Student: How does a binder grip a surface where leucines and aromatic rings lie among hydroxyl groups and charged side chains? That is the problem at this site on an SCP domain-containing protein from a flowering plant.

The target sequence is: MTIGLIASLFISLSRGYETSSDMVQHFLDSHNQARAKVGVPPLKWEPLLATYARVYSNQRRGDCQLIHSTSPYFGENIFWGQGSHWSARDAVEAWVREEQDYHYETNTCSGPDCTHYTQLVWRNTQMVGCAKIICNSGDTFVTCEYYPPGNYVGSRPY

The starting minibinder, of 64 residues, is: QFYDDPEDIAIIAQDPEAAAILAEDDGTLSRAERRLRRLRKRVSYYLRKEFGLSLEDVLAEEAQ

Predicted structure:
């Protein structure tokens, strides 16, 4: 029996939220990969935004409806997926995928919605905080909050 | 910058804590520090207004 292995396991169990640390990094890396592709500075994780995202997501736990919070002061992306297997990366990749429909030269969208993508790569947004919850239905709900908010009508993200 | 948001002005006018924080700014704070202070005020305001929660209590629960 190796004492190092047992100590490692106890440390992980006593911390209780090490998968939450991985999730923060998964949210941040996925955002910053897309931002680097278009030459905008990386976002920093902001615990206050993540706190708001968690509180709001918990309001949705009962119905899991894809409805935005009422705060006009944060940019906000939300995601719903059927089932409990959706990761932080999955939610962010769904938003990033809207890039295929976004046309920078005309600042237009040829798909149903590009606004999750344009917020995600918004140059002047500096901070992000996210939460993932499993709703009472067993479905996945993800909220990311952004500060300063992006998506001003008529303005390009970068 | 986008941040001259009328709703920030309204929050400050309706929240004595926000006004007191603004009065304590001696002009040495960086632009990033001022932005973080405004974010904290917004989060505190909307947690209280929409959910009846104080930011201090929410943060204390998260630390447990």
């Amino acid at each position: 029996m190796t004492i190092g292995l047992i100590a490692s396991l106890f440390i992980s169990l006593s911390r209780g939220y090490e998968t939450s640390s991985d999730m923060v990094q998964h949210f941040l890396d996925s955002h910053n990969q897309a931002r680097a592709k278009v030459g905008v500075p990386p976002l920093k994780w902001e615990p206050l935004l993540a706190t708001y995202a968690r509180v709001y997501s918990n309001q949705r736990r009962g119905d899991c409806q894809l409805i935005h919070s009422t705060s006009p002061y944060f940019g906000e992306n939300i995601f719903w997926g059927q089932g409990s297997h959706w990761s932080a990366r999955d939610a962010v990749e769904a938003w990033v995928r809207e890039e295929q429909d976004y046309h920078y030269e005309t600042n237009t969208c040829s798909g149903p919605d590009c606004t999750h993508y344009t917020q995600l790569v918004w140059r002047n947004t500096q901070m992000v905080g996210c939460a993932k919850i499993i709703c009472n239905s067993g479905d996945t709900f993800v909220t990311c909050e952004y500060y300063p908010p992006g998506n001003y009508v008529g303005s390009r993200p970068y | 910058q986008f941040y001259d948001d009328p709703e920030d002005i309204a929050i400050i006018a309706q929240d004595p804590e926000a006004a007191a924080i603004l009065a304590e700014d001696d002009g040495t704070l960086s632009r990033a520090e001022r932005r973080l202070r405004r974010l904290r005020k917004r989060v505190s305001y909307y947690l209280r207004k929409e959910f009846g929660l104080s930011l201090e209590d929410v943060l204390a629960e998260e630390a447990q």

Tutor: It has to cover nonpolar surface while giving partners to any polar groups it cuts off from water. Every structure and outcome here is computed rather than measured, with each change judged by how a predictive model rates the interface.

Student: The first candidate is Tyr3Arg, at a binder loop residue with no consistent target contact. How does it fare?

Tutor: It scores about level with the start, which remains the running best. The arginine hydrogen-bonds to the backbone of target Pro72 and rests against Pro72 and Pro149, but these contacts bring no evident gain.

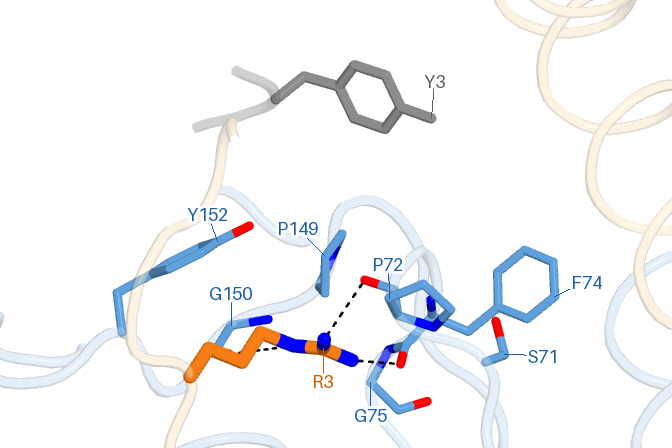
Tyr3Arg near target Pro72 and Pro149, with the old binder overlaid on the new pose, the old side chain gray, the new orange and target residues blue. Throughout, dashed lines are the polar contacts of just the one model drawn; the description keeps to bonds found in a majority of the models.

Student: Binder Val43, in helix 3, sits against target Leu48 and Phe74. What about Val43Ala?

Tutor: That is predicted to bind far worse, and the binder cannot be placed reliably. Losing two methyl groups probably leaves a gap over this hydrophobic patch.

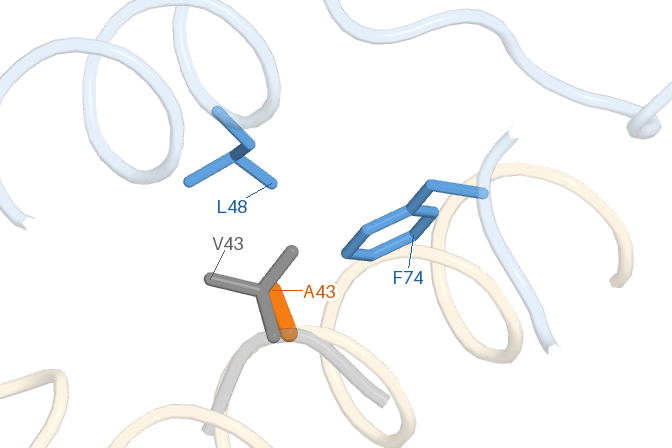
Val43Ala beside target Leu48 and Phe74.

Student: On the same helix, Leu36 only grazes target Glu46 and Leu48. What does Leu36Gln do?

Tutor: It scores above the start and becomes the running best. Glutamine grazes the same two residues, so the contacts do not explain the gain. An amide may simply suit this partly polar edge.

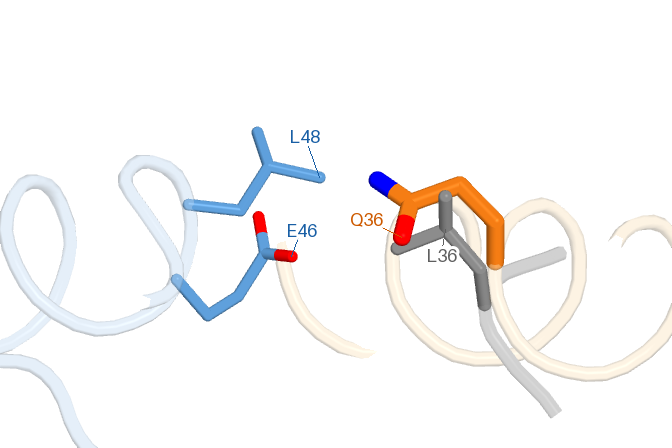
Leu36Gln beside target Glu46 and Leu48.

Student: Binder Glu62, in helix 4, hydrogen-bonds to target Thr51 and forms a salt bridge with Arg54. And Glu62Thr?

Tutor: Predicted binding is worse, so glutamate stays. Threonine hydrogen-bonds to target Arg54, but it is short and neutral, and losing the charge pair and the Thr51 contact is the likely cost.

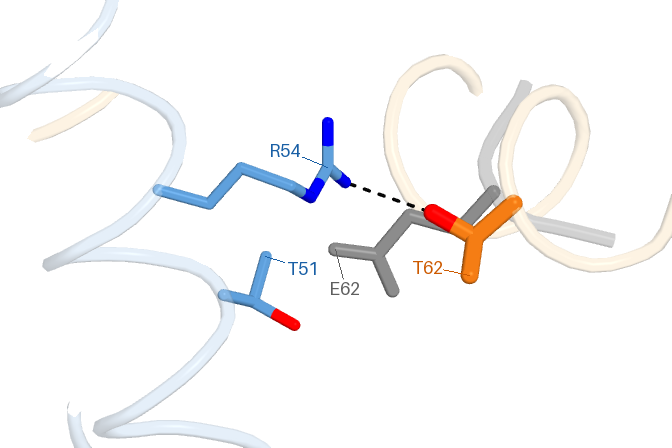
Glu62Thr with target Thr51 and Arg54.

Student: Next come Leu39Asn, Leu55Thr and Leu59Ser together. Leu39, in helix 3, lies against target Glu46, Leu49, Phe74 and Tyr147. In helix 4, Leu55 meets target Leu48, and Leu59 brushes target Thr51.

Tutor: This candidate scores far below the running best and docks differently. Asn39 hydrogen-bonds to target Gln126 and touches Tyr147, Thr55 still meets target Leu48, and Ser59 has no lasting contact. Removing so much nonpolar surface probably undoes the original fit, though no single substitution can be blamed.

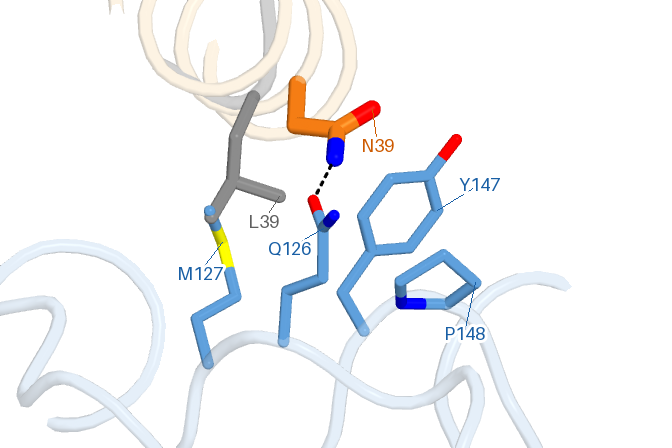
Leu39Asn near target Gln126 and Tyr147, with the old binder overlaid on the new pose.

Student: What about Ile11Val with Glu50Asn? In the running best, Ile11 in helix 1 has no regular target contact, while Glu50 in helix 3 hydrogen-bonds to target Thr70.

Tutor: The pair scores about the same and is not kept. Val11 also lacks a regular contact. The binder shifts, and Asn50 hydrogen-bonds to target Tyr52 and the backbone of Ser69, perhaps trading one polar arrangement for a comparable one.

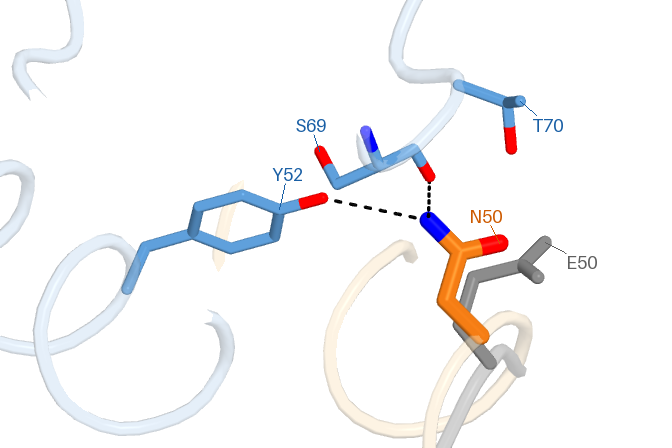
Glu50Asn among target Tyr52, Ser69 and Thr70.

Student: In helix 3, Arg42 touches target Phe74 and hydrogen-bonds to Tyr147, while Tyr46 lies along target Ser71, Pro72 and Tyr73. What happens with Arg42Gln and Tyr46Asp?

Tutor: This candidate is predicted to bind better, and both substitutions enter the running best. In a shifted pose, Gln42 rests on target Tyr73, Phe74 and Tyr147. Asp46 hydrogen-bonds to target Ser71 and touches Tyr52 and Tyr73. Binder Glu50 gains hydrogen bonds to target Tyr52 and the Thr70 backbone, and binder Tyr45 reaches target Tyr73, although binder Phe51 leaves Tyr52. Smaller side chains may let the helix settle against the polar groups of this target loop.

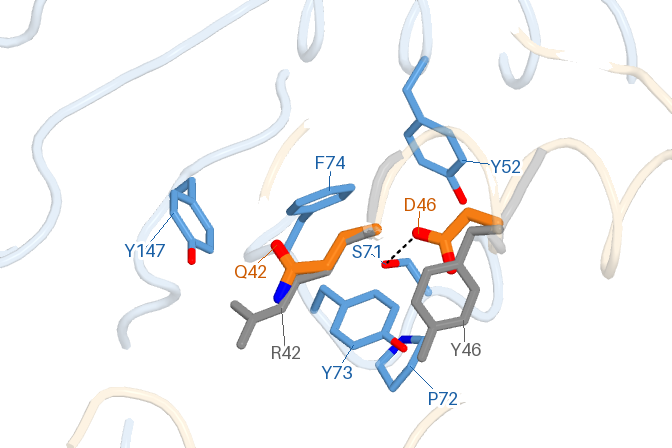
Tyr46Asp and Arg42Gln with target Tyr52, Ser71, Tyr73, Phe74 and Tyr147.

Student: Suppose Gln42Arg alone puts arginine back where glutamine rests on those three target rings?

Tutor: It scores below the running best, so glutamine stays. Arginine touches the same rings and adds a hydrogen bond to target Tyr147, so the contacts do not account for the drop. Its bulk or charge may be less welcome in this setting.

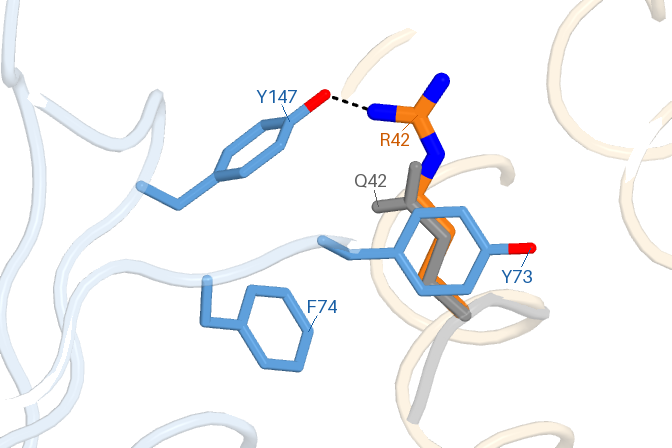
Gln42Arg against target Tyr73, Phe74 and Tyr147.

Student: Take Leu39Asn, Arg40Trp and Gln42Ala, all in helix 3. Leu39 now contacts target Glu46, Leu48, Phe74 and Tyr147, Arg40 skims target Leu48, and Gln42 covers the three rings.

Tutor: Predicted binding is far worse, with no dependable pose. Lost packing at binder positions 39 and 42 is a plausible cause, but the bulky tryptophan could contribute too.

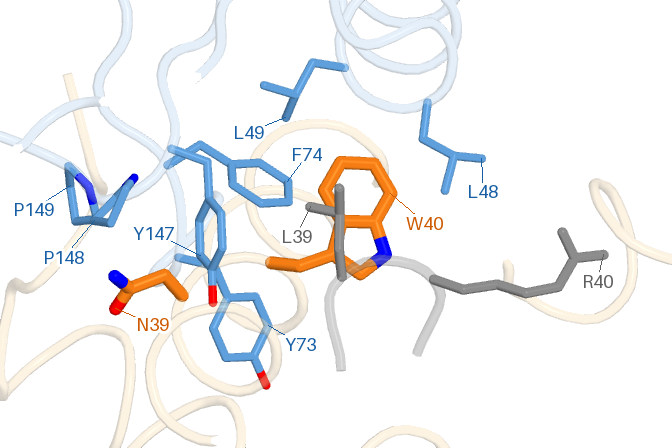
Arg40Trp and Leu39Asn overlaid on the earlier pose, near target Leu48, Phe74 and Tyr147.

Student: And Leu39Asp by itself, replacing the leucine amid target Glu46, Leu48, Phe74 and Tyr147?

Tutor: It scores far below the running best, and its placement is uncertain. This isolates position 39. A carboxylate there would probably shed water to face nonpolar groups, and might also be repelled by target Glu46.

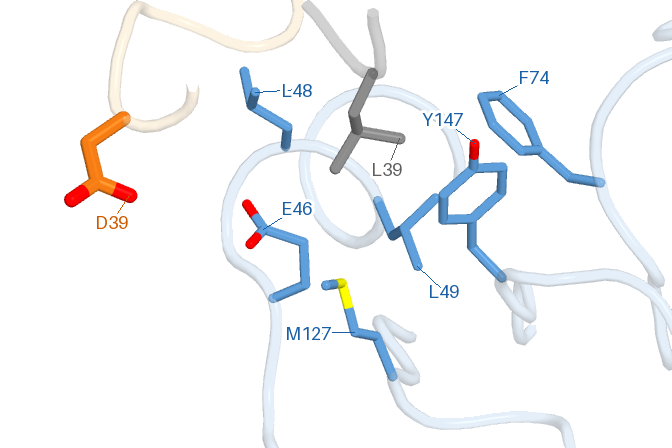
Leu39Asp overlaid on the earlier pose, among target Glu46, Leu48, Phe74 and Tyr147.

Student: Earlier in helix 3, Arg35 leans on target Met127, and Gln36 grazes target Glu46 and Leu48. How do Arg35Leu and Gln36Tyr compare?

Tutor: Together they are predicted to bind worse. The pose shifts, with Leu35 against target Met127 and Tyr147, and Tyr36 against target Leu48. The added packing does not pay, perhaps because this edge prefers polar residues, although the two effects cannot be separated.

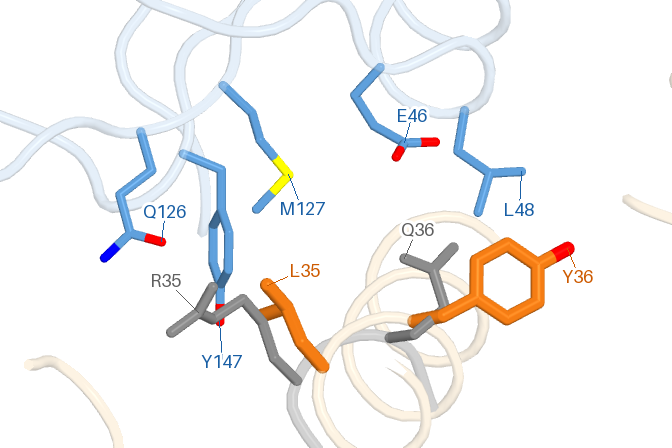
Arg35Leu and Gln36Tyr near target Glu46, Leu48, Met127 and Tyr147.

Student: Consider Gln1Trp, Gln42Val and Phe51Trp. Gln1, at the binder's tip, has no settled contact. Gln42 covers the three rings, and Phe51, in helix 3, meets target Val55, Tyr56 and Gln59.

Tutor: That scores far below the running best. Trp1 finds no partner, Val42 keeps target Tyr73 and Phe74 but loses Tyr147, and Trp51 meets target Tyr52, Tyr56, Gln59 and Ser69. The binder shifts, and its Glu50 loses the hydrogen bonds to target Tyr52 and Thr70. The larger ring may displace that network, though valine could share the blame.

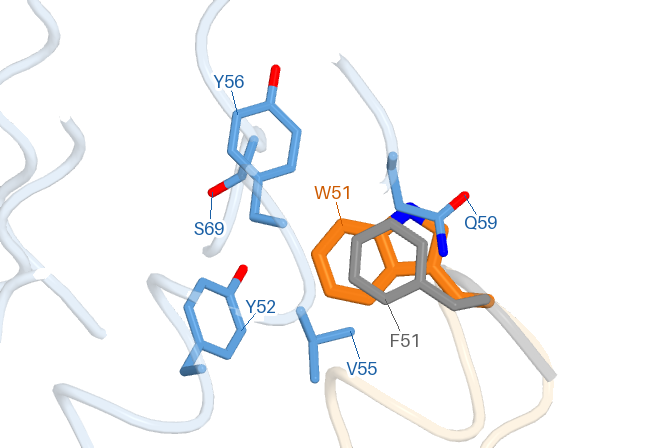
Phe51Trp among target Tyr52, Val55, Tyr56, Gln59 and Ser69.

Student: Binder Tyr3 still has no consistent target contact. What does Tyr3Leu give?

Tutor: Predicted binding is essentially unchanged, and the running best stands. Leucine touches target Pro149, apparently too small a contact to matter.

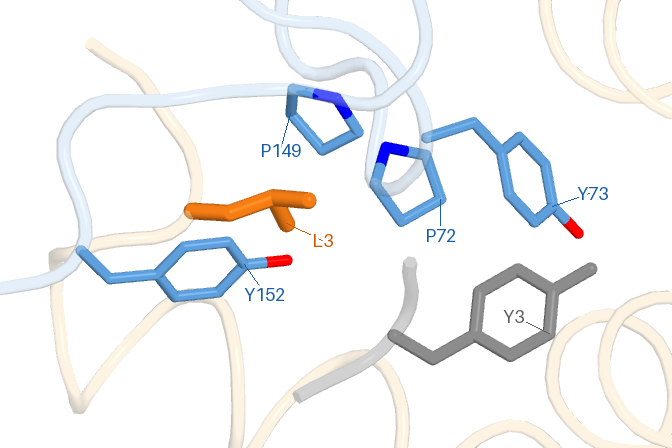
Tyr3Leu near target Tyr73 and Pro149, with the old binder overlaid on the new pose.

Student: Binder Asp46 hydrogen-bonds to target Ser71 and touches Tyr52 and Tyr73. What about Asp46Phe?

Tutor: It scores below the running best. The ring contacts target Tyr52, Thr70, Ser71 and Pro72 but cannot make the hydrogen bond. Binder Glu50 also loses its bonds to target Tyr52 and Thr70, and binder Val43 leaves target Leu48. Aspartate seems to help both directly and by leaving its neighbours room.

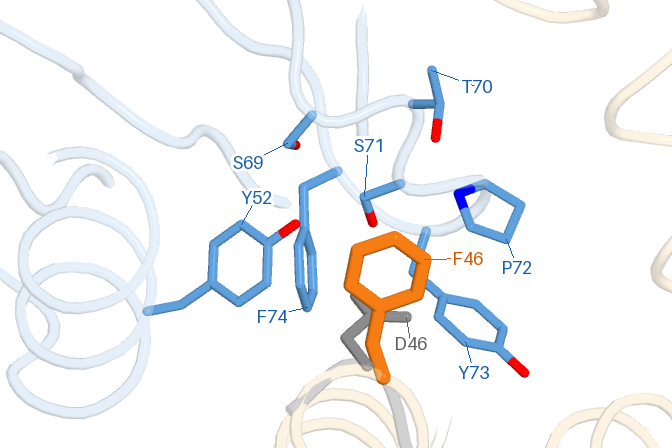
Asp46Phe beside target Tyr52, Thr70, Ser71 and Pro72.

Student: Now Leu39Tyr, Leu55Ala and Leu59Met. The three leucines respectively contact the patch around target Phe74, touch target Leu48 and brush target Thr51.

Tutor: This candidate is predicted to bind far worse, and no trustworthy pose emerges. Tyrosine may be too large for position 39 while alanine uncovers target Leu48, but neither effect is isolated.

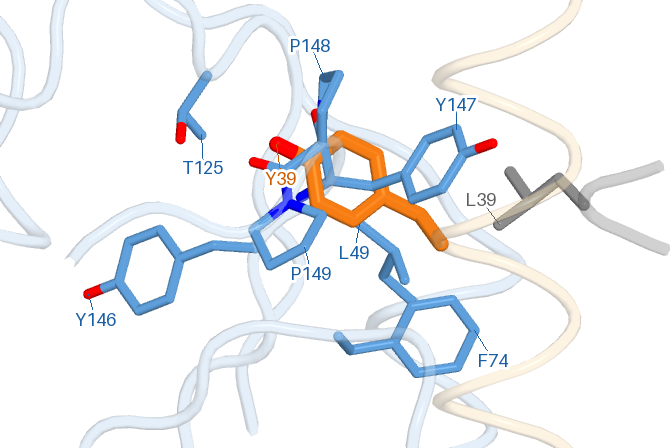
Leu39Tyr overlaid on the earlier pose, near target Leu49, Phe74 and Tyr147.

Student: What of Asp4Leu, Ile12Leu and Leu39Asp? Asp4, in the opening loop, skims target Tyr152, Ile12 in helix 1 touches target Pro72, and Leu39 occupies its usual patch.

Tutor: The set scores far below the running best and cannot be placed with confidence. Leu39Asp does that alone, so it is probably responsible, and the other two substitutions fail to rescue it.

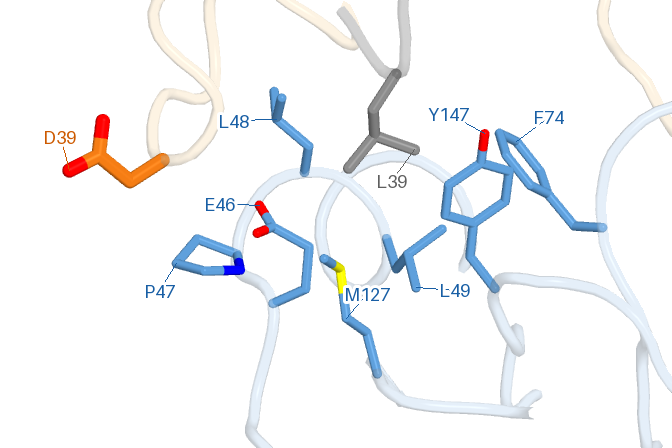
Leu39Asp overlaid on the earlier pose, with target Glu46, Leu48, Leu49 and Phe74.

Student: Another candidate combines Tyr3Leu, Lys41Ala and Gln42Arg. Neither Tyr3 nor Lys41, in helix 3, holds a target contact, and Gln42 lies on target Tyr73, Phe74 and Tyr147.

Tutor: It is predicted to bind better and becomes the running best. Leu3 rests on target Tyr147, with a backbone hydrogen bond to it. Ala41 makes no lasting contact, and Arg42 covers target Tyr73 and Phe74. Binder Phe2 and Asp8 now reach Tyr73, Asp8 with a hydrogen bond. Meanwhile binder Arg35, Leu39 and Tyr45 lose their respective contacts with target Met127, Tyr147 and Tyr73.

Alone, Tyr3Leu is neutral and Gln42Arg unfavorable, so the gain seems to need Lys41Ala or the combination, perhaps by drawing the binder's opening loop onto the target.

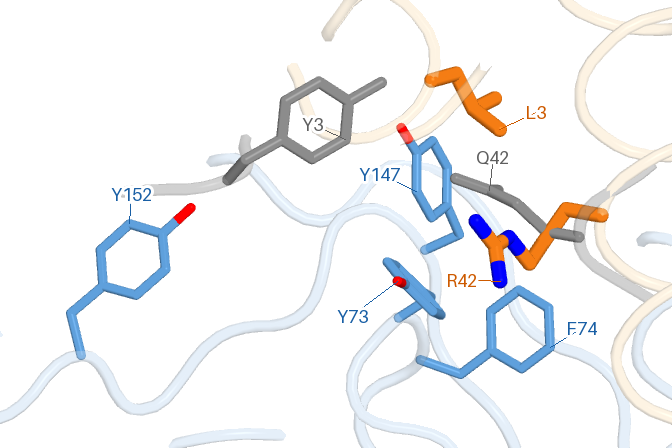
Gln42Arg and Tyr3Leu with target Tyr73, Phe74 and Tyr147.

Student: Binder Leu47, in helix 3, sits against target Tyr52 and Val55. How does Leu47His do?

Tutor: It scores about even with the running best, so leucine stays. Histidine keeps both contacts and adds target Thr51, while binder Leu39 and Glu50 lose packing against target Phe74 and Tyr52, respectively. The changes may cancel.

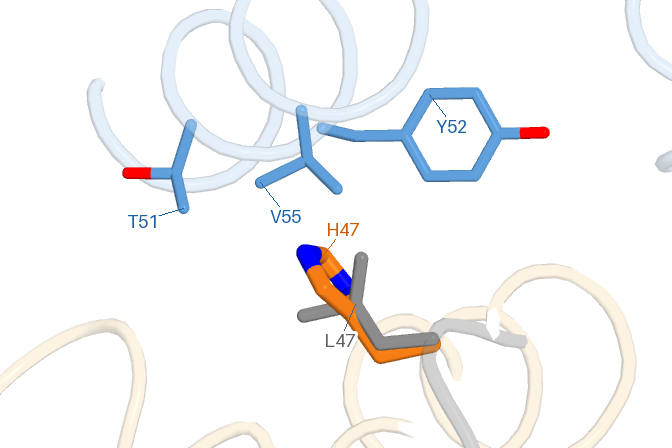
Leu47His beside target Thr51, Tyr52 and Val55.

Student: Which candidate ranks highest overall?

Tutor: The one carrying Tyr3Leu, Leu36Gln, Lys41Ala and Tyr46Asp, with position 42 back at its original arginine. It is predicted to bind far better than the start, with a confidently modelled interface.

Its sequence is: QFLDDPEDIAIIAQDPEAAAILAEDDGTLSRAERRQRRLRARVSYDLRKEFGLSLEDVLAEEAQ

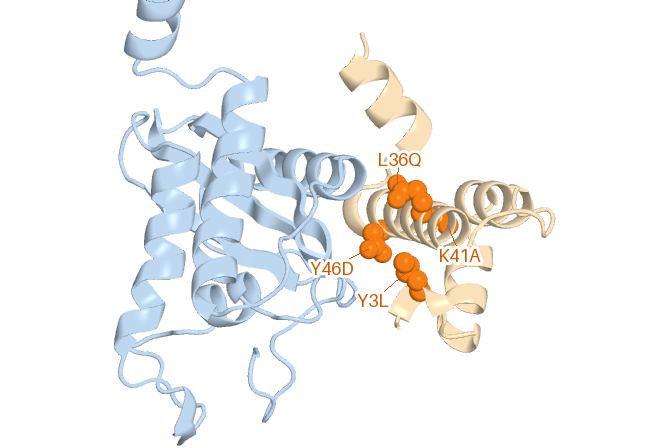
The final complex, with the target pale blue, the binder pale orange and side chains that differ from the start as orange spheres.

Student: So what does this target want from a binder?

Tutor: The predictions favor a nonpolar centre, with binder Leu39 and Val43 over the patch formed by target Leu48 and Phe74. Binder Leu47, Phe51, Leu55 and Val58 extend that cover along the target helix, and position 47 also tolerates histidine.

Around the centre, they favor polar partners: Gln36 for target Glu46, Asp46 for target Ser71, Glu50 for target Tyr52 and Thr70, and Glu62 for target Thr51 and Arg54. Position 42 lies on the target's aromatic rings, and whether glutamine or arginine suits it appears to depend on the rest of the binder. In the best candidate, binder Phe2, Leu3 and Asp8 help cover those rings.

They argue most strongly against a negative charge at position 39 and against shrinking Val43, and also against phenylalanine in place of Asp46 or giving up the Glu62 salt bridge. Extra contacts alone do not reliably improve predicted binding.